# Shaping an antibody against a helix-hairpin-helix protein

The target was a bacterial helix-hairpin-helix DNA-binding motif class 1 domain-containing protein, or possibly one domain of it. The site spanned short helices and adjoining loops, mixing hydrophobic and charged side chains.

Target sequence: MEKTESPQSLLDLNTASKEELMSINGIGPVLSARIIAGRPYRTVDDLLKVKGIGPKRLREFSPYVVVGKE

Starting antibody Fv: VH: EVQLVESGGGLVQPGGSLRLSCAASGFTISNYGTTWVRQAPGKGLEWIGYILISRDLTYYASWAKSRSTISRDTSKNTVYLQMGSLRAEDMAVYYCARNSPLLPYGMDAWGQGTTVTVSS VL: AIRMTQSPSSFSASTGDRVTITCQASESIVFFLSWYQQKPGKAPKLLIYYADSLYSGVPSRFSGSGSGTDFTLTISSLQPEDFATYYCAQAGGYSRYEGVFGGGTKVEIK

Predicted starting complex, target first:
Amino acid sequence: MEKTESPQSLLDLNTASKEELMSINGIGPVLSARIIAGRPYRTVDDLLKVKGIGPKRLREFSPYVVVGKE
Amino acid sequence: EVQLVESGGGLVQPGGSLRLSCAASGFTISNYGTTWVRQAPGKGLEWIGYILISRDLTYYASWAKSRSTISRDTSKNTVYLQMGSLRAEDMAVYYCARNSPLLPYGMDAWGQGTTVTVSS
Amino acid sequence: AIRMTQSPSSFSASTGDRVTITCQASESIVFFLSWYQQKPGKAPKLLIYYADSLYSGVPSRFSGSGSGTDFTLTISSLQPEDFATYYCAQAGGYSRYEGVFGGGTKVEIK
């Protein structure tokens, strides 16, 4: 995505709703449920523990997510 | 044109404090992360801290946490670094840098730096 | 905090040489590593992000590789403008709270 000047819309992996997670391209109802079930996350790369998320998907999702302290 | 300009450096006394400004132009700081980095004379780069304005998150290096505050004034498109209890080892060039949300782990634009000198 | 160990700390090279610089993280950072070039008196410049992605405008002679803990920056044919200090880094605030730079690698003319 090369849009400049757009507001940054990072989702916190520990607090985002299922609907918010599904706004990320490639995250559907099954994967979003797995992400929620895997909480808490300490780092973005902890997404690798989620079934269906490997390095390729982690790289694709990482621009859109954050983990807040805690 | 994307530009960051640091200011507020100069001579400070040991035990004193600094307040540095990072004025941005060509982009809106609310849409990006901002990192402070320093470099002591003849030494490598040292990460100080980071602010992600959109999530109201700040992070600091462990050595900086107790005496540093990163803040912003979005109306002035400016990020600030305050640091107290200054010592000789704080003498450095201080840089601010932009982290793009599209490149969240790269600092793709840097200021020219502002020099802080700590007197004996 | 993660430690980043860069090797070598310095070396001499000639124009045209293939140059390899390594960076080792004390724990896996997957691919969350970037490379920077710094010339004396100048701010650093981004070269590589996500371990292997070339930043816009960076010459194709630069490449990055690696994942997990071991990363490499390669310059395929060293040019006069490439004599500089190179740093690897893991930025803070996303995957890790605290960011870190490697100690740097100074590439000097032989």

All structures and binding outcomes here were computed, and none was tested by experiment. Residues are numbered sequentially along each chain, without an antibody numbering scheme. Each round altered the current lead and was compared with it.

## The CDR3 loops and the light-chain contacts

Round 1 combined heavy L102I/L103G with light Y97K, and predicted binding improved. In CDR-H3, residue 102 left target M1, and both new residues grazed target P63, which heavy P104 released. In CDR-L3, tyrosine's contact with target K69 gave way to a lysine salt bridge with target E70. Heavy Y32 also met target E5. The charge pair or a more flexible loop may have helped, but no substitution was isolated. All three were carried forward.

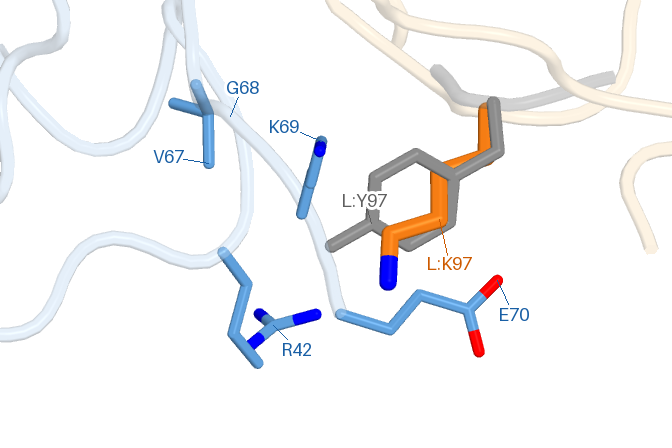
Light Y97K near target R42, V67, G68, K69 and E70, with the old side chain gray, the new one orange and target residues blue. These views use one predicted model apiece and draw its polar contacts as dashes; the description keeps to bonds found in a majority of the models.

Round 2, light D52N, gave a poorer predicted binder. This CDR-L2 aspartate had formed a salt bridge with target R59, whereas asparagine offered a neutral hydrogen bond. Since the two are similar in size, the missing charge was the likely cost, and a new backbone hydrogen bond between light Y50 and target R59 did not offset it.

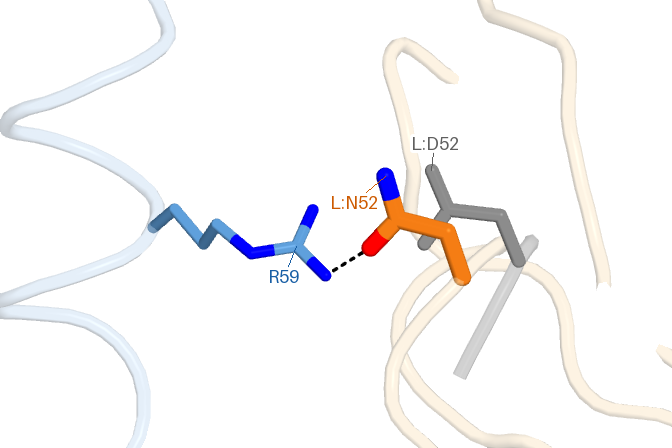
Light D52N beside target R59.

Round 3 introduced light F31W/S95Y/R96Y, which sharply reduced predicted binding. Light F31, in CDR-L1, had rested against target P55, L58 and R59. In CDR-L3, S95 had skimmed the surface and R96 had paired with target D45. The variant could not be placed reliably, so added bulk and the removed charge remained only possible causes.

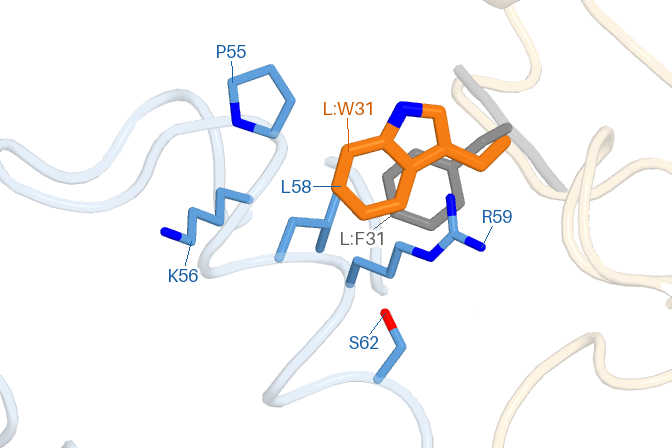
Light F31W laid onto the earlier design's pose, with target P55, K56, L58, R59 and S62.

With light Y50E, round 4 produced a far poorer predicted binder. The CDR-L2 tyrosine had lain against target R59, and no dependable complex emerged without it. Although glutamate can pair with arginine, the result suggested that a broad ring suited this position better than another acid beside light D52.

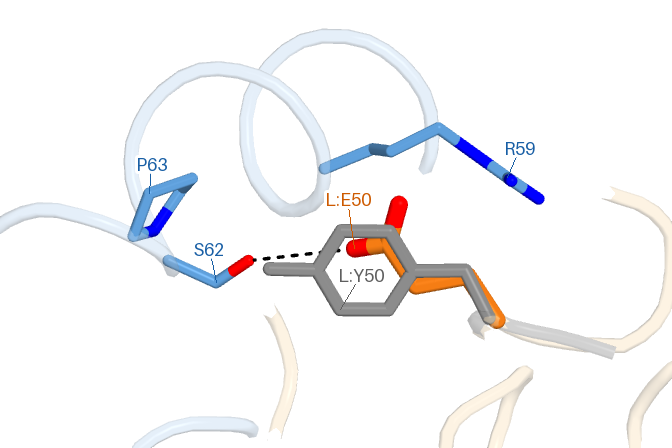
Light Y50E with target R59, S62 and P63.

## CDR-H1, CDR-L2 and the surrounding loops

Round 5 tried heavy N31L, and predicted binding was essentially unchanged. Both asparagine and leucine contacted target P7 from CDR-H1, suggesting that this contact did not require a polar side chain. Heavy P104 gained contact with target S62 and P63, while heavy Y32 left target E5. The substitution was not kept.

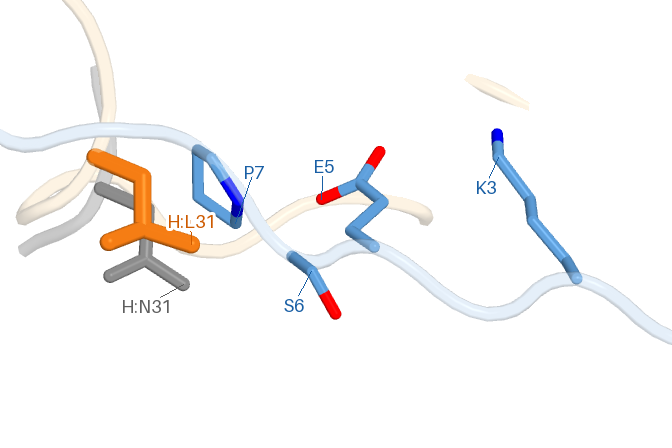
Heavy N31L near target K3, E5, S6 and P7.

In round 6, light S53W greatly reduced predicted binding. The small CDR-L2 serine had hydrogen-bonded to target R59. Tryptophan removed that hydroxyl and may have crowded the arginine, though the modelled complex was too uncertain to show this.

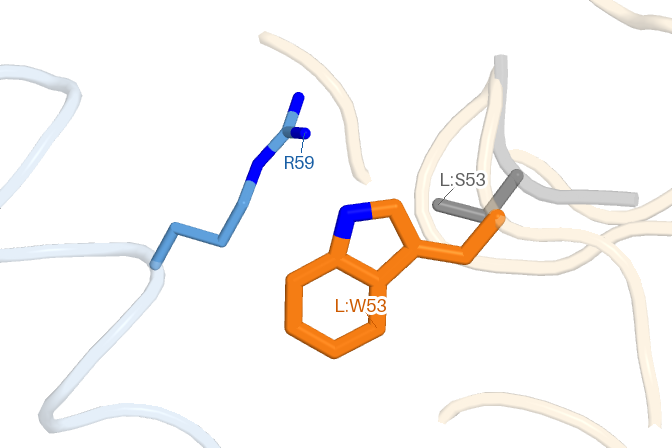
Light S53W beside target R59.

Round 7 joined heavy D56W to light I29V/G93D and yielded a much poorer predicted binder. The original residues, in CDR-H2, CDR-L1 and CDR-L3, had only brushed target K69, D45 and V66, respectively. Those faint contacts did not explain the loss, and the variant had no trustworthy placement.

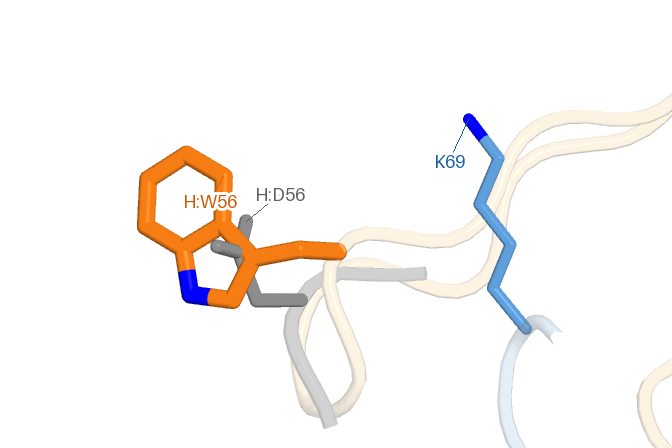
Heavy D56W beside target K69.

Heavy Y32G/Y105R and light F32L followed in round 8, and predicted binding fell steeply. Heavy Y32 had hydrogen-bonded to the backbone of target E5, heavy Y105 had grazed target P63, and light F32 had nestled against target D45, L58 and S62. Removing three aromatic rings plausibly spoiled the fit, but the resulting geometry was uncertain. The round 1 design remained the current lead.

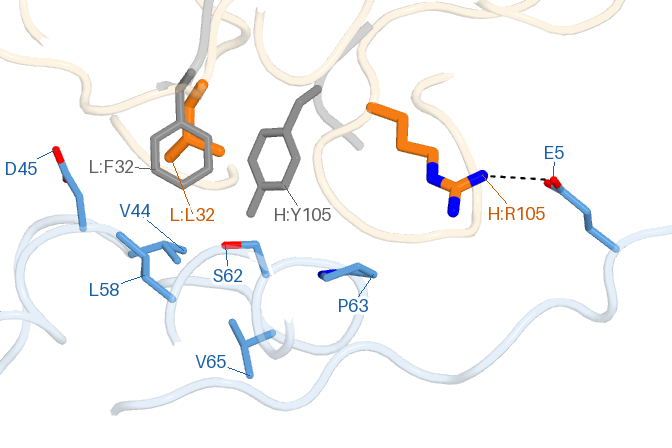
Light F32L and heavy Y105R with target E5, V44, D45, L58, S62, P63 and V65.

## CDR-H3 and its neighbour CDR-H1

Round 9, heavy M107I, gave a better predicted binder. Neither side chain made lasting contact with the target, although heavy P104 regained target P63 and heavy Y32 lost its packing against target E5. The stiffer, branched isoleucine may have acted indirectly by supporting the base of CDR-H3. This variant became the current lead.

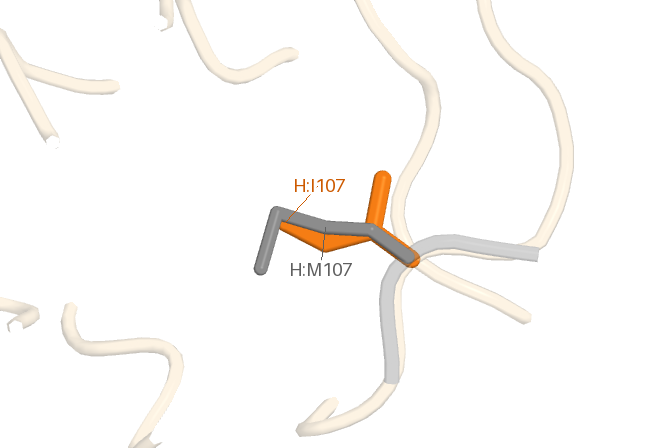
Heavy M107I, with no target residue close enough to be drawn.

Round 10 tested heavy Y105K, and predicted binding was strongly reduced. In the current lead, this CDR-H3 tyrosine leaned on target S62, whereas lysine found no steady partner. Contacts from heavy Y32, heavy P104 and light Y94 also disappeared, suggesting that the ring helped organize the surrounding interface.

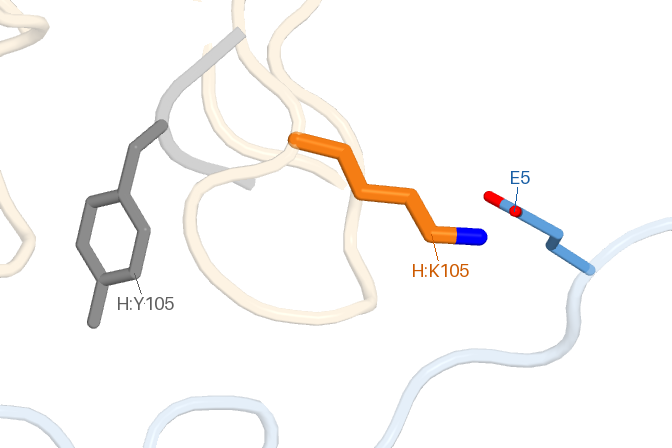
Heavy Y105K near target E5, with the old binder laid onto the new pose.

Heavy Y32I, in round 11, made a poorer predicted binder. The CDR-H1 tyrosine had rested on target P7, while isoleucine met target Q8 instead. Aromatic rings stack well against proline, an interaction that a branched aliphatic side chain may not have replaced.

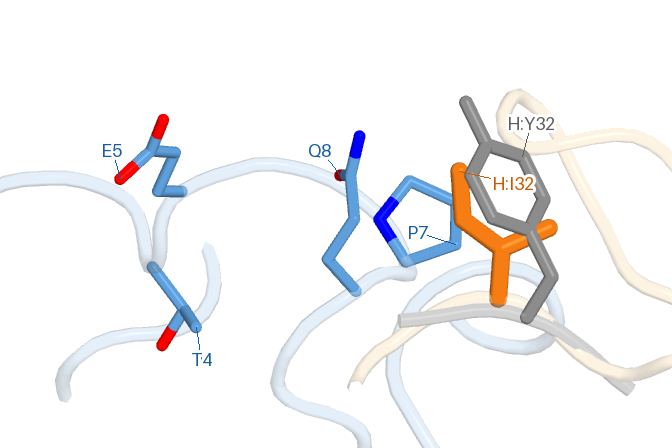
Heavy Y32I with target T4, E5, P7 and Q8.

Round 12 brought heavy Y32D/S100N/I102L, and predicted binding was reduced. Heavy residue 32 lost target P7, residue 100 still had no stable contact, and residue 102 shifted from the edge of target P63 onto target Y64. The missing ring may have contributed, but its effect could not be separated from the CDR-H3 substitutions.

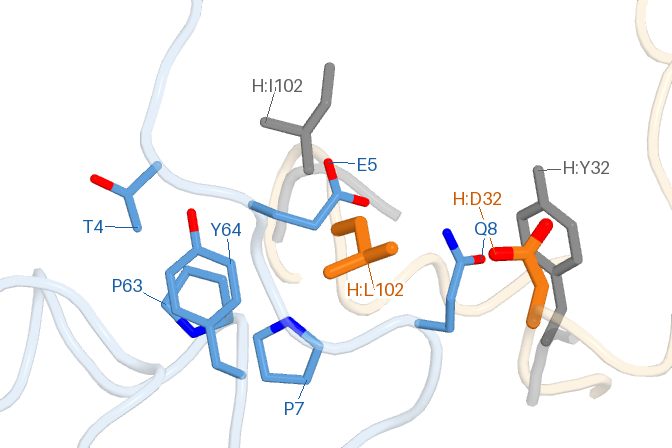
Heavy I102L and Y32D with target T4, E5, P7, Q8, P63 and Y64.

In round 13, heavy Y32S alone lowered predicted binding. Serine did not maintain the contact with target P7, and light R96 slipped off target T43. Neither a small hydroxyl-bearing residue nor hydrophobic isoleucine had matched tyrosine, which pointed to a preference for its ring. The round 9 design stayed the current lead.

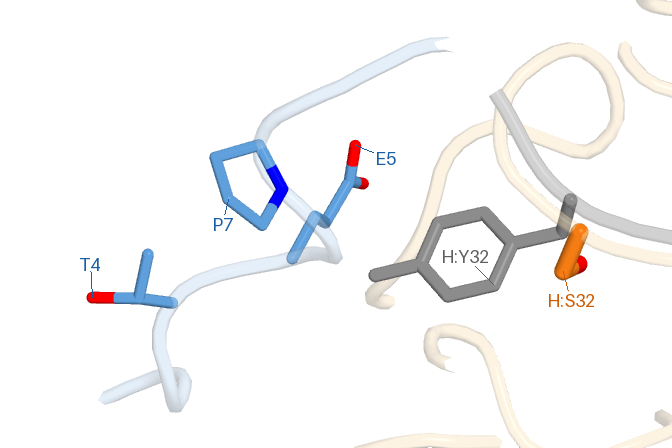
Heavy Y32S near target T4, E5 and P7.

## From CDR-L1 across to CDR-H2 and CDR-H3

Round 14 introduced light V30R, giving a far poorer predicted binder. The CDR-L1 valine had fitted against target D45 and L48, and the variant lacked a credible bound arrangement. Despite the nearby acid, arginine was probably too long or too polar for this partly hydrophobic spot.

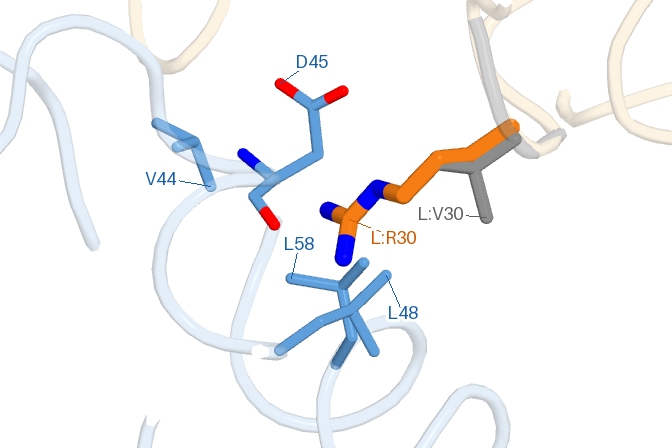
Light V30R laid onto the earlier design's pose, with target V44, D45, L48 and L58.

Round 15 paired heavy R55W/Y105I with light S95T, and predicted binding declined. In CDR-H2, tryptophan lay against target L10 and V66 but gave up arginine's hydrogen bond to the L10 backbone. Heavy residue 105 lost target S62. Light residue 95 traded contact with target V44 for contact with D45 and a backbone hydrogen bond with T43. The new contacts apparently did not repay the losses, though no single substitution could be blamed.

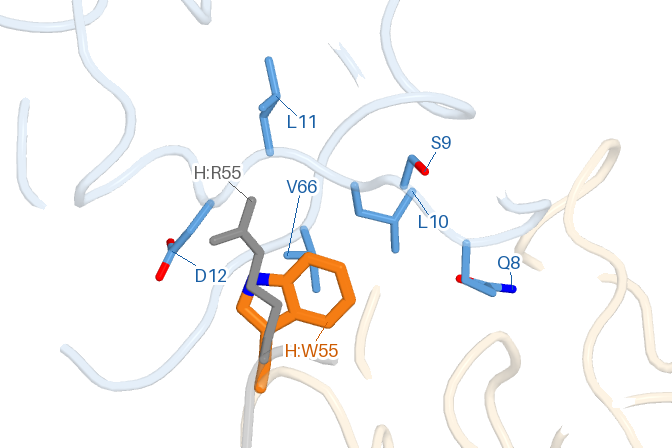
Heavy R55W with target Q8, S9, L10, L11, D12 and V66.

Round 16 tried heavy P104G, and predicted binding improved. Proline had touched target P63, while glycine made no persistent contact. However, heavy I102 now settled against P63, heavy G103 formed a backbone-to-backbone hydrogen bond with it, and heavy S54 reached target Q8. Glycine's flexibility probably let CDR-H3 fit more closely, outweighing some packing lost by light F31 and Y94. The substitution was kept.

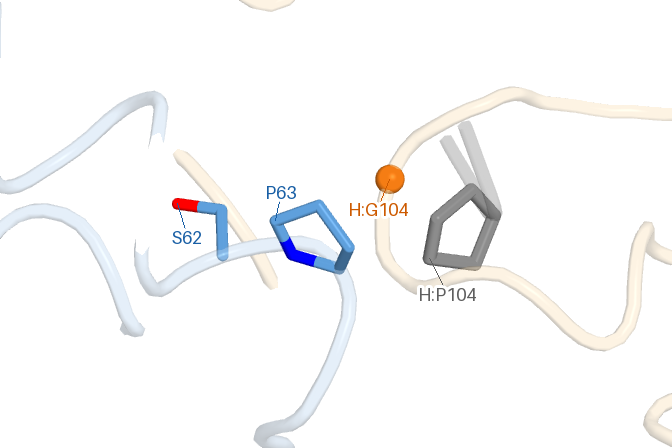
Heavy P104G beside target S62 and P63.

## The whole interface

The round 16 design was the best overall and a far better predicted binder than the starting antibody. It carried heavy L102I/L103G/P104G/M107I and light Y97K. Its interface was modelled with confidence, and in it light K97 lay against target R42 instead of pairing with E70.

Final sequence: VH: EVQLVESGGGLVQPGGSLRLSCAASGFTISNYGTTWVRQAPGKGLEWIGYILISRDLTYYASWAKSRSTISRDTSKNTVYLQMGSLRAEDMAVYYCARNSPIGGYGIDAWGQGTTVTVSS VL: AIRMTQSPSSFSASTGDRVTITCQASESIVFFLSWYQQKPGKAPKLLIYYADSLYSGVPSRFSGSGSGTDFTLTISSLQPEDFATYYCAQAGGYSRKEGVFGGGTKVEIK

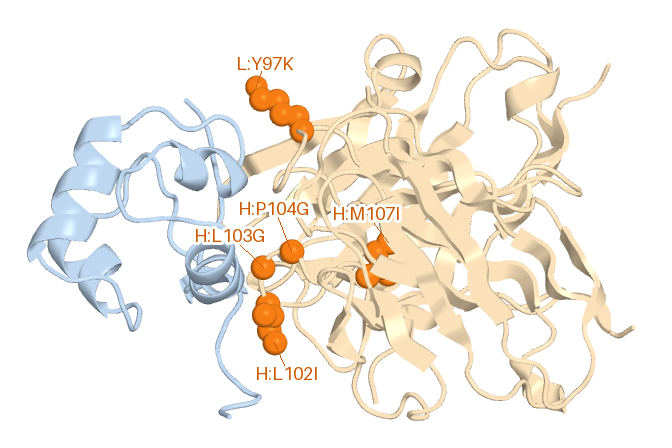
The final complex, with the target pale blue, the binder pale orange and side chains that differ from the start as orange spheres.

On the light chain, the predictions favored surrounding target R59 with aromatic Y50, acidic D52 and small, polar S53. They preferred compact V30 against target D45 and L48. Light F31 and F32 covered the adjoining helical surface, although they were changed only in combinations.

On the heavy chain, the predictions favored tyrosine at 32 against target P7, tyrosine at 105, isoleucine at 107, and glycine at 104 within a flexible turn that brought I102 and G103 to target P63. Heavy R55 and Y59 supplied hydrogen bonds to the target backbone, while position 31 accepted asparagine or leucine. The predictions argued against removing interface aromatics, neutralizing light D52, enlarging light V30 or S53, or adding a charge merely because an opposite one lay nearby.